The target is an alpha/beta hydrolase, or possibly one domain of it. The site is a surface of helices and neighbouring loops that mixes hydrophobic and charged side chains, and the binder is a nanobody. All structures and binding outcomes described here come from computation, not from measurement.

Target sequence: MRAGRYNRRSVPAPREESMSEEERRTQLIDGPVGKLQLLIDRPGMPVRGIALISHPQPLLGGSPKHRVPLTLSRKLCSAGWLTVRPSFRGVEGSEGAYAEGIGEAQDMLAVIAYLRNEYPRLPLALVGFSFGAYVFARVASELSPPADAIVLMGLPVGTVPGGRDYQAQAVPAECLLLHGEADEMAPLANLLAWARPHQREVLLYAGADHFFKGCLEKAVERVLQHLQRTAT

Starting nanobody: QVQLVETGGGLVQAGGSLRLSCATSGFTLSEAFSGWYRQAPGKERELVASIGIRGKIYYADSVKGRFTISRDNAKNTISLEMNSLKPDDTAVYYCNIIILDPGGSNNWGQGTQVTVSS

Folding the sequences together gives this model.
């Protein structure tokens, strides 16, 4: 890859004075192994910060258009957050191939470098779901300065049904962990074993599955509350 | 202002060793995420090794036990020691630096060729 080459033909950010309405765009940026697609939703009010929102497992059809990241984006954007939903490598417009969370974390570091260059004064929140939560735990351990808020929803830990093994990285103490009690894809017992040595708080949604069915809006509201307390 | 200059590539016989060096300037190396990537002809660029801001090291499976990444903050240098080289290690090797402080950037060197003959 050639360092320093400016890509002039990306669509420029829209003018601020036309932003009385929410605005959506697709941005391609250069990643470590190819282009990375970002779905960017700018609020129709002064921007409070950036929420980088990750999507579930690509091998199971996960994408930024999945119900969970989409619901997060809509709620946070309506509350003044510039939301960014990257496609992991090999998903939609992002190049490369699935890399078990390692390459995906490298990609997200490149995305965060881009966002901090474009918006150097805005706080940064990481909101990860499922596989994306696993990736963001690793990303968070490499950030300096740290993310201003971190939320991990449905974090898979250890060996899960289907045989995948998730060696989740430790996260800062102030990270918010949300989980469905009846989550069969990311078993609660695995998460609690991982959380126990550090006495991590876990907010449980009784009876909820991996997708927070029946309570997703409540969970997303709790995410917003966390961002407003810790990122402002 | 960020500059990355790779050196140490060359031609070596299988089983041999090389040491790549990436001289850095224009930023504080101890505050950056560092890595070595490689790209063989007709293949995608791939991560070889990385060293995080807090010193956590990662190696690709294909190089574990043979390659060692190191960072010298006093000399502003990132190194890759490559032992037991194989023809499959033939590639252009790139130094990569990600700066995550305000004004973030993702930076690449121009690359250095490593050729391993059988």
């Amino acid at each position: 890859m050639r360092a320093g080459r400016y890509n002039r033909r990306s669509v420029p950010a829209p003018r601020e004075e036309s932003m009385s309405e929410e605005e959506r765009r697709t941005q391609l940026i250069d990643g470590p192994v190819g282009k990375l697609q970002l779905l960017i939703d700018r609020p129709g009010m002064p921007v409070r910060g950036i929420a980088l929102i990750s999507h579930p497992q690509p091998l199971l059809g996960g994408s930024p258009k999945h119900r969970v990241p989409l619901t997060l984006s809509r709620k946070l954007c309506s509350a003044g957050w510039l939301t960014v939903r990257p496609s992991f490598r090999g998903v939609e417009g992002s190049e490369g191939a699935y890399a078990e969370g390692i390459g995906e974390a490298q990609d997200m570091l490149a995305v965060i470098a881009y966002l901090r260059n474009e918006y150097p004064r805005l706080p940064l929140a990481l909101v990860g779901f499922s596989f994306g939560a696993y990736v963001f735990a690793r990303v968070a351990s490499e950030l300096s300065p740290p993310a201003d808020a971190i939320v991990l929803m449905g974090l898979p830990v250890g060996t899960v049904p289907g045989g995948r093994d998730y060696q989740a990285q430790a996260v800062p103490a102030e990270c918010l962990l949300l989980h469905g009690e009846a989550d069969e894809m990311a078993p609660l017992a695995n998460l609690l074993a991982w959380a126990r040595p550090h006495q991590r708080e876990v907010l449980l949604y009784a009876g909820a599955d991996h997708f927070f069915k029946g309570c997703l809006e409540k969970a997303v509201e709790r995410v917003l509350q966390h961002l407003q307390r810790t990122a402002t | 202002q960020v500059q990355l200059v790779e050196t140490g590539g060359g031609l070596v016989q299988a089983g041999g060793s090389l040491r790549l060096s990436c001289a850095t300037s224009g930023f504080t190396l101890s505050e950056a995420f560092s890595g070595w990537y490689r790209q063989a002809p007709g293949k995608e660029r791939e991560l070889v090794a990385s060293i995080g801001i807090r010193g956590k090291i990662y190696y690709a499976d294909s190089v574990k036990g043979r390659f060692t990444i190191s960072r010298d903050n006093a000399k502003n240098t990132i190194s890759l020691e490559m032992n037991s080289l194989k023809p499959d290690d033939t590639a252009v090797y790139y130094c990569n630096i990600i700066i995550l402080d305000p004004g973030g950037s993702n930076n690449w060197g121009q690359g250095t060729q490593v050729t391993v003959s059988s």

Residues are numbered sequentially along each chain, not by an antibody scheme. At the start, the binder's Phe33, Ile98 and Leu100 gather around the target's Leu109, CDR2 lies by the target's Glu142, and the framework leans on the target's Pro32. Each trial alters the incumbent, the best design so far, and is judged against it.

The first trial puts arginine in place of Lys56 in CDR2, and the result is expected to be a stronger binder. Lysine hydrogen-bonds to the target's Gln169. Arginine keeps that bond and also packs against Gln169, while the binder's Ile53 gains contact with the target's Leu143. The broad, flat guanidinium group probably fits well enough to offset the like charge of the target's Arg138 nearby. Arg56 is carried forward.

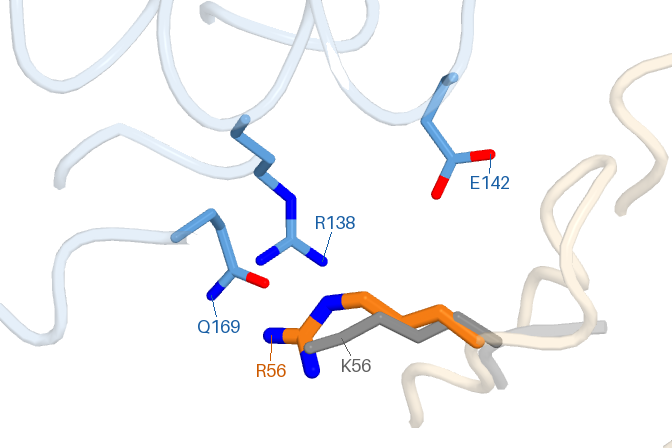
Arginine (orange) in place of Lys56 (gray), with the target's Arg138, Glu142 and Gln169 in blue. Dashes in these pictures mark polar contacts in a single prediction; a bond that most other predictions lack is treated as absent in the text.

With asparagine in place of Ser105 in CDR3, the modelled interface deteriorates sharply. Serine only grazes the target's Ala113, yet the variant has no reliable placement on the target. A larger side chain may crowd the helix or disturb the loop, though the contacts do not settle this. Ser105 stays.

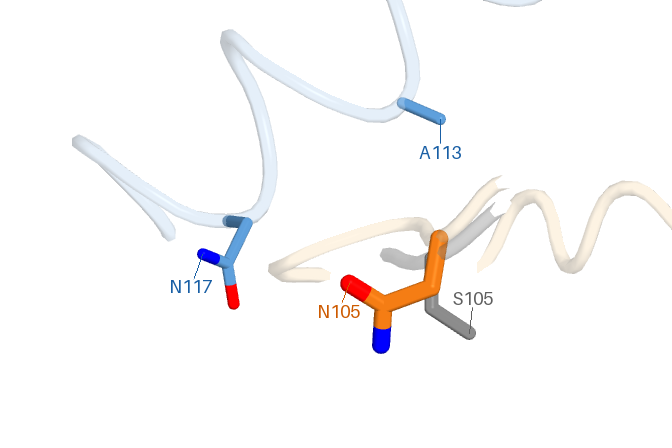
Asparagine in place of Ser105, overlaid on the earlier pose near the target's Ala113 and Asn117.

Arginine in place of Pro102, also in CDR3, is predicted to boost binding. Proline rests against the target's Pro120 and Pro145, whereas arginine keeps only Pro120, so the contacts do not explain the gain. Removing proline's backbone constraint may let the loop settle better. Arg102 joins the incumbent.

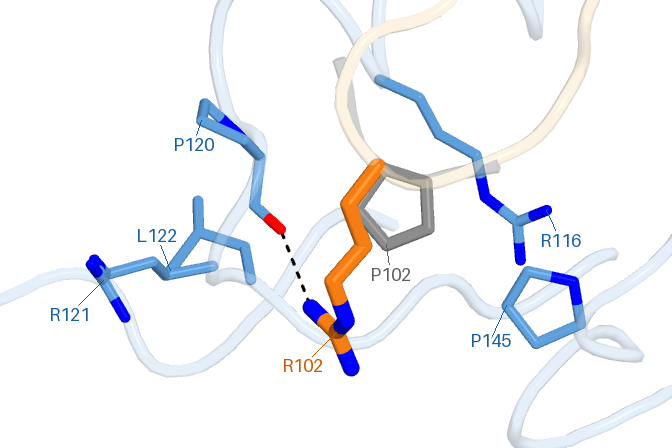
Arginine in place of Pro102, with the target's Arg116, Pro120, Arg121 and Pro145.

The next trial combines asparagine in place of Gly52 in CDR2 with tryptophan in place of Gly104 in CDR3, and the modelled interaction gets much weaker. Gly52 lightly touches the target's Glu142, and Gly104 skims its Ala113, Arg116 and Asn117. No dependable binding arrangement emerges for the variant. Either side chain could intrude where glycine leaves room, and both changes are dropped.

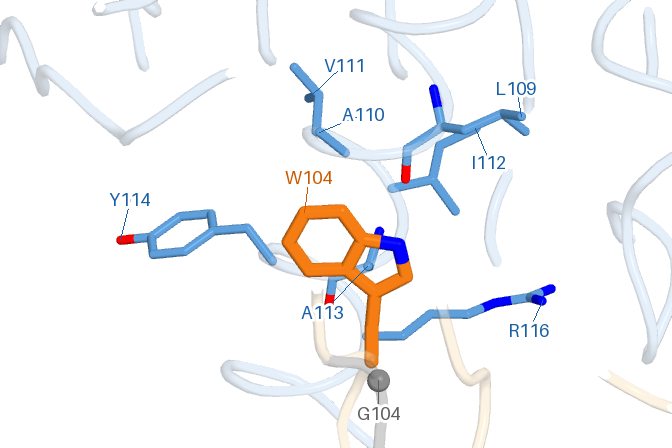
Tryptophan in place of Gly104, overlaid on the earlier pose beside the target's Leu109, Ala113 and Arg116.

Leucine in place of Gly104, made alone, is predicted to diminish binding greatly. Again the complex cannot be modelled with confidence, so altering this position is enough to cause a large loss. Glycine probably lets the loop lie close to the helix at the target's Ala113, or adopt backbone angles that other residues resist. Gly104 is retained.

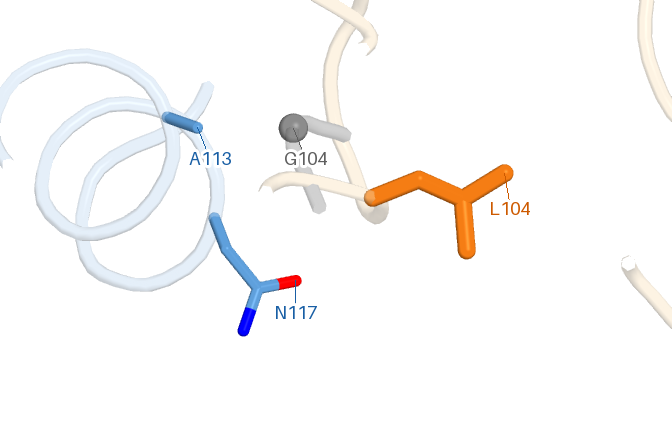
Leucine in place of Gly104, overlaid on the earlier pose near the target's Ala113 and Asn117.

A variant with asparagine in place of Arg56 and serine in place of Gly103 is expected to be a weaker binder. In the incumbent, Arg56 now hydrogen-bonds to the target's Ser141 and Gln169, packs against Gln169 and forms a salt bridge with Glu142. The short, neutral asparagine merely brushes Glu142. Serine, like Gly103, has only faint contact with the target's Arg116 and Asn117. The lost arginine network is the likelier cause, although the pairing prevents a firm assignment. Neither change is kept.

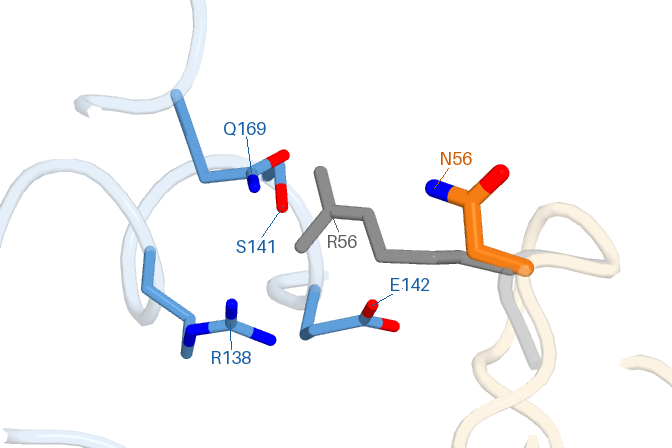
Asparagine in place of Arg56, with the target's Arg138, Ser141, Glu142 and Gln169.

When phenylalanine goes in place of Asp101 in CDR3, the modelled interface deteriorates. Aspartate sits loosely beside the target's Arg116, Ser144 and Pro145, and the ring finds no real packing, only glancing contact with Ser144 and Pro145. Meanwhile the binder's Leu100 loses the target's Leu109, and its Arg102 loses Pro120, suggesting that the bulky ring shifts the loop. Asp101 remains.

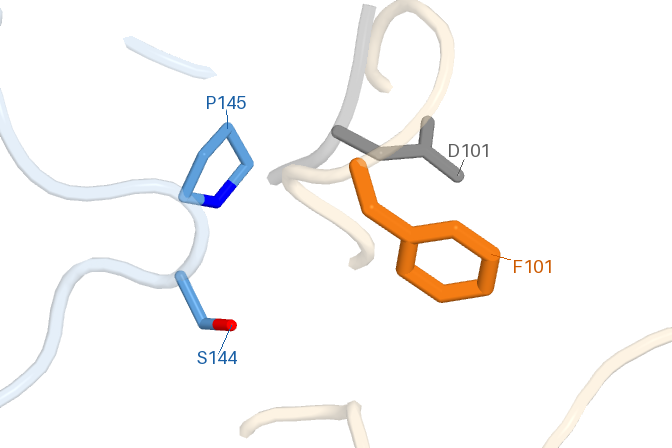
Phenylalanine in place of Asp101, beside the target's Ser144 and Pro145.

Arginine in place of Gly103 leaves predicted binding about the same. Where glycine skims the target's Arg116 and Asn117, the new residue makes a backbone-to-backbone hydrogen bond with Asn117, but the binder's Arg102 stops packing against Pro120. Gain and loss may cancel. This position evidently has more room than its neighbour Gly104, but the incumbent stands.

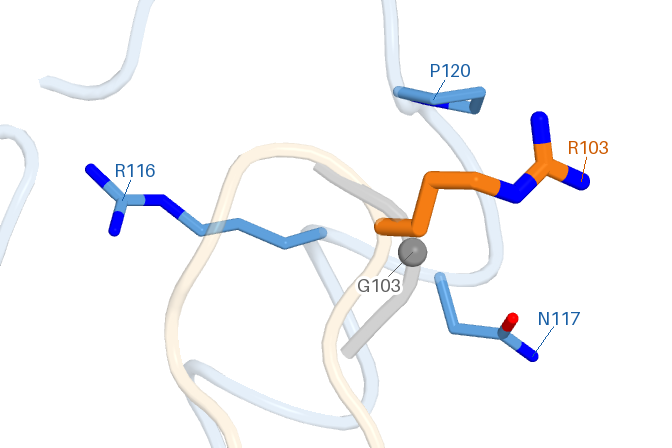
Arginine in place of Gly103, with the target's Arg116, Asn117 and Pro120.

With valine in place of Phe33 in CDR1 and glutamine in place of Asn106 in CDR3, the modelled interaction gets stronger. Phenylalanine spans the target's Gln106, Leu109 and Glu142, while valine keeps only the hydrophobic partner, Leu109. Asparagine hardly reaches the target's Asp30 and Ala110, but the longer glutamine hydrogen-bonds to the Asp30 backbone.

Other contacts shift too. The binder's Tyr37 gains packing on the target's Val33, and its Ile98 on Ala110, while its Arg45 loses a hydrogen bond to the Pro32 backbone and its Leu47 leaves the target's Gln106. The nanobody may be seating itself a little differently. Neither change can be credited alone, and both are carried forward.

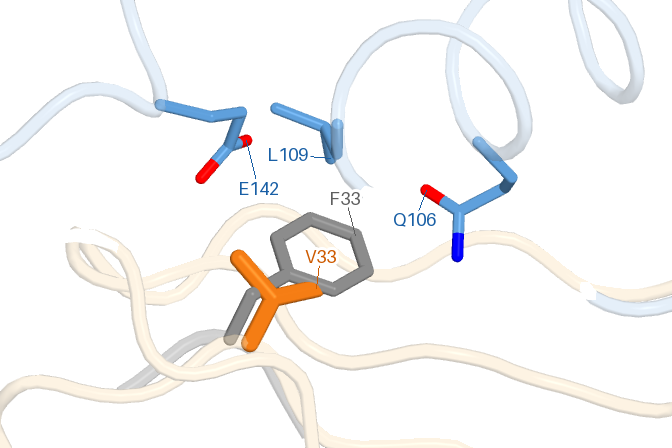
Valine in place of Phe33, with the target's Gln106, Leu109 and Glu142.

Glutamine in place of Ile53 in CDR2 makes no appreciable difference to the modelled interface. Isoleucine hydrogen-bonds through its backbone to the target's Glu142 and packs against Ser144. Glutamine keeps the packing and bonds to the Ser144 backbone instead, while the binder's Arg54 gains contact with Glu142. The exchange appears even, and Ile53 stays.

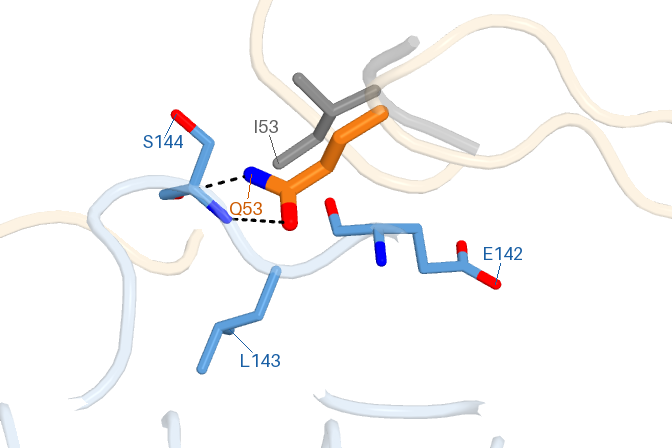
Glutamine in place of Ile53, with the target's Glu142, Leu143 and Ser144.

Glutamate in place of Arg56, together with serine in place of Gly104, is expected to give a far weaker binder. No trustworthy pose is found. Reversing the charge would turn the salt bridge with the target's Glu142 into repulsion, and serine adds a side chain where leucine already fares badly. Either could be responsible, and both are discarded.

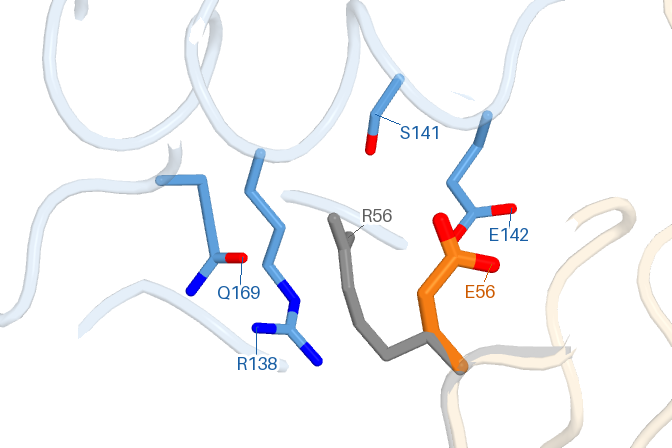
Glutamate in place of Arg56, overlaid on the earlier pose with the target's Arg138, Ser141, Glu142 and Gln169.

For glutamine in place of Leu100 in CDR3, the modelled interaction gets much weaker. Leucine nestles among the target's Leu109, Ile112, Ala113 and Leu143, with its backbone hydrogen-bonded to Arg116. The variant's placement is uncertain. Glutamine is similar in size, so the likely cost is burying a polar amide among hydrocarbon side chains. Leu100 is kept.

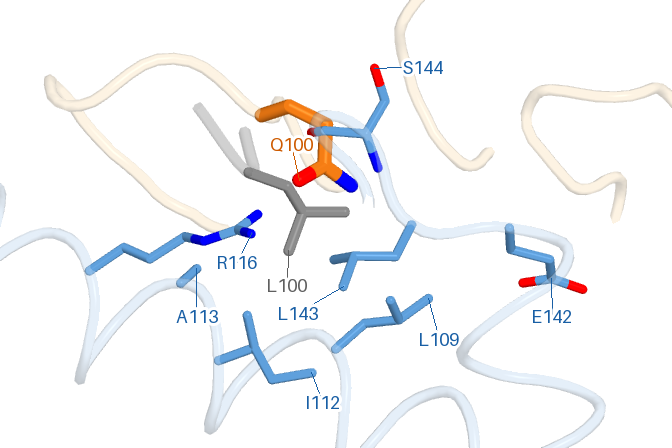
Glutamine in place of Leu100, among the target's Leu109, Ile112, Ala113 and Leu143.

Serine in place of Ile98, combined with glutamate in place of Leu100, is predicted to diminish binding severely. Ile98 covers the target's Leu109 and Ala110, next to the hydrophobic cluster around the binder's Leu100. The variant has no convincing docked arrangement. A buried charge would plausibly be costly where even glutamine fares poorly, so the separate effect of serine is unknown. The incumbent is unchanged.

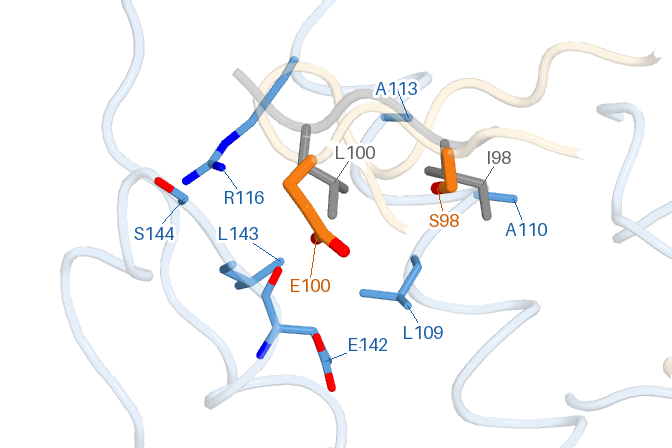
Glutamate in place of Leu100 and serine in place of Ile98, overlaid on the earlier pose near the target's Leu109, Ala110, Ala113 and Leu143.

With glutamine in place of Asp101, the modelled interface holds about level. Both residues make only light contact with the target's Arg116, Ser144 and Pro145. The negative charge therefore seems dispensable, and a flexible polar side chain is accommodated better than phenylalanine. Asp101 stays.

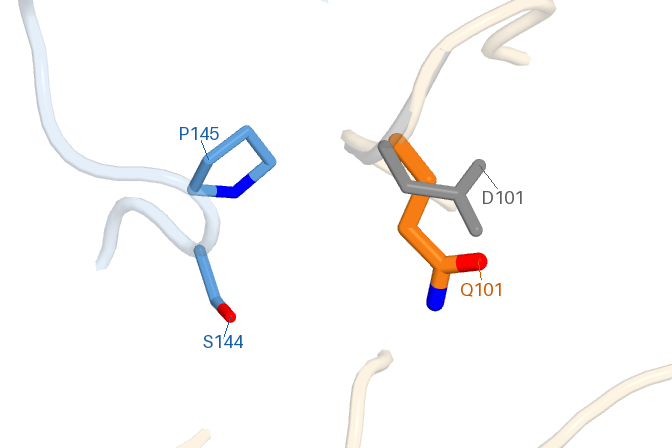
Glutamine in place of Asp101, beside the target's Ser144 and Pro145.

The best design overall carries Val33, Arg56, Arg102 and Gln106. Its interface is modelled with confidence, and it is expected to be a much stronger binder than the starting nanobody.

Final nanobody: QVQLVETGGGLVQAGGSLRLSCATSGFTLSEAVSGWYRQAPGKERELVASIGIRGRIYYADSVKGRFTISRDNAKNTISLEMNSLKPDDTAVYYCNIIILDRGGSQNWGQGTQVTVSS

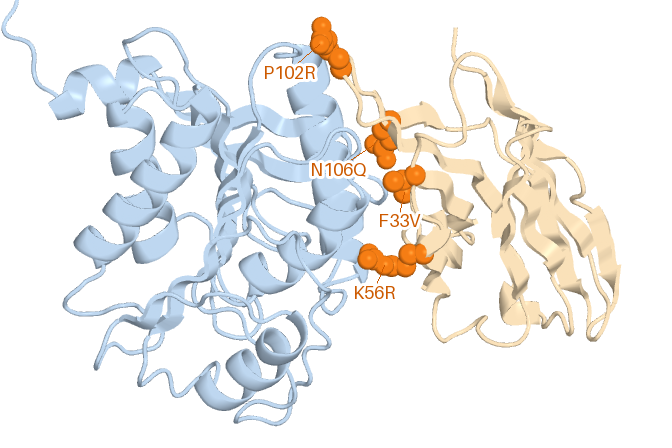
The final complex, with the target pale blue, the binder pale orange and side chains that differ from the start as orange spheres.

For this target, the predictions favor a hydrophobic centre: the binder's Leu100 set among the target's Leu109, Ile112, Ala113 and Leu143, flanked by Ile98 and Val33, with framework Tyr37 and Trp108 against the target's Pro32. At the rim, they favor a long, positive side chain at binder position 56 to reach the target's Ser141, Glu142 and Gln169. They also prefer arginine to proline at 102, and valine at 33 paired with a glutamine at 106 that reaches the target's Asp30 backbone.

Binder positions 53, 101 and 103 tolerate the polar replacements tried singly, without predicted gain. The predictions count against polar or charged residues at 100, an aromatic ring at 101 and added bulk at Gly104 or Ser105. As those last two show, a residue that scarcely touches the target may still need to stay small.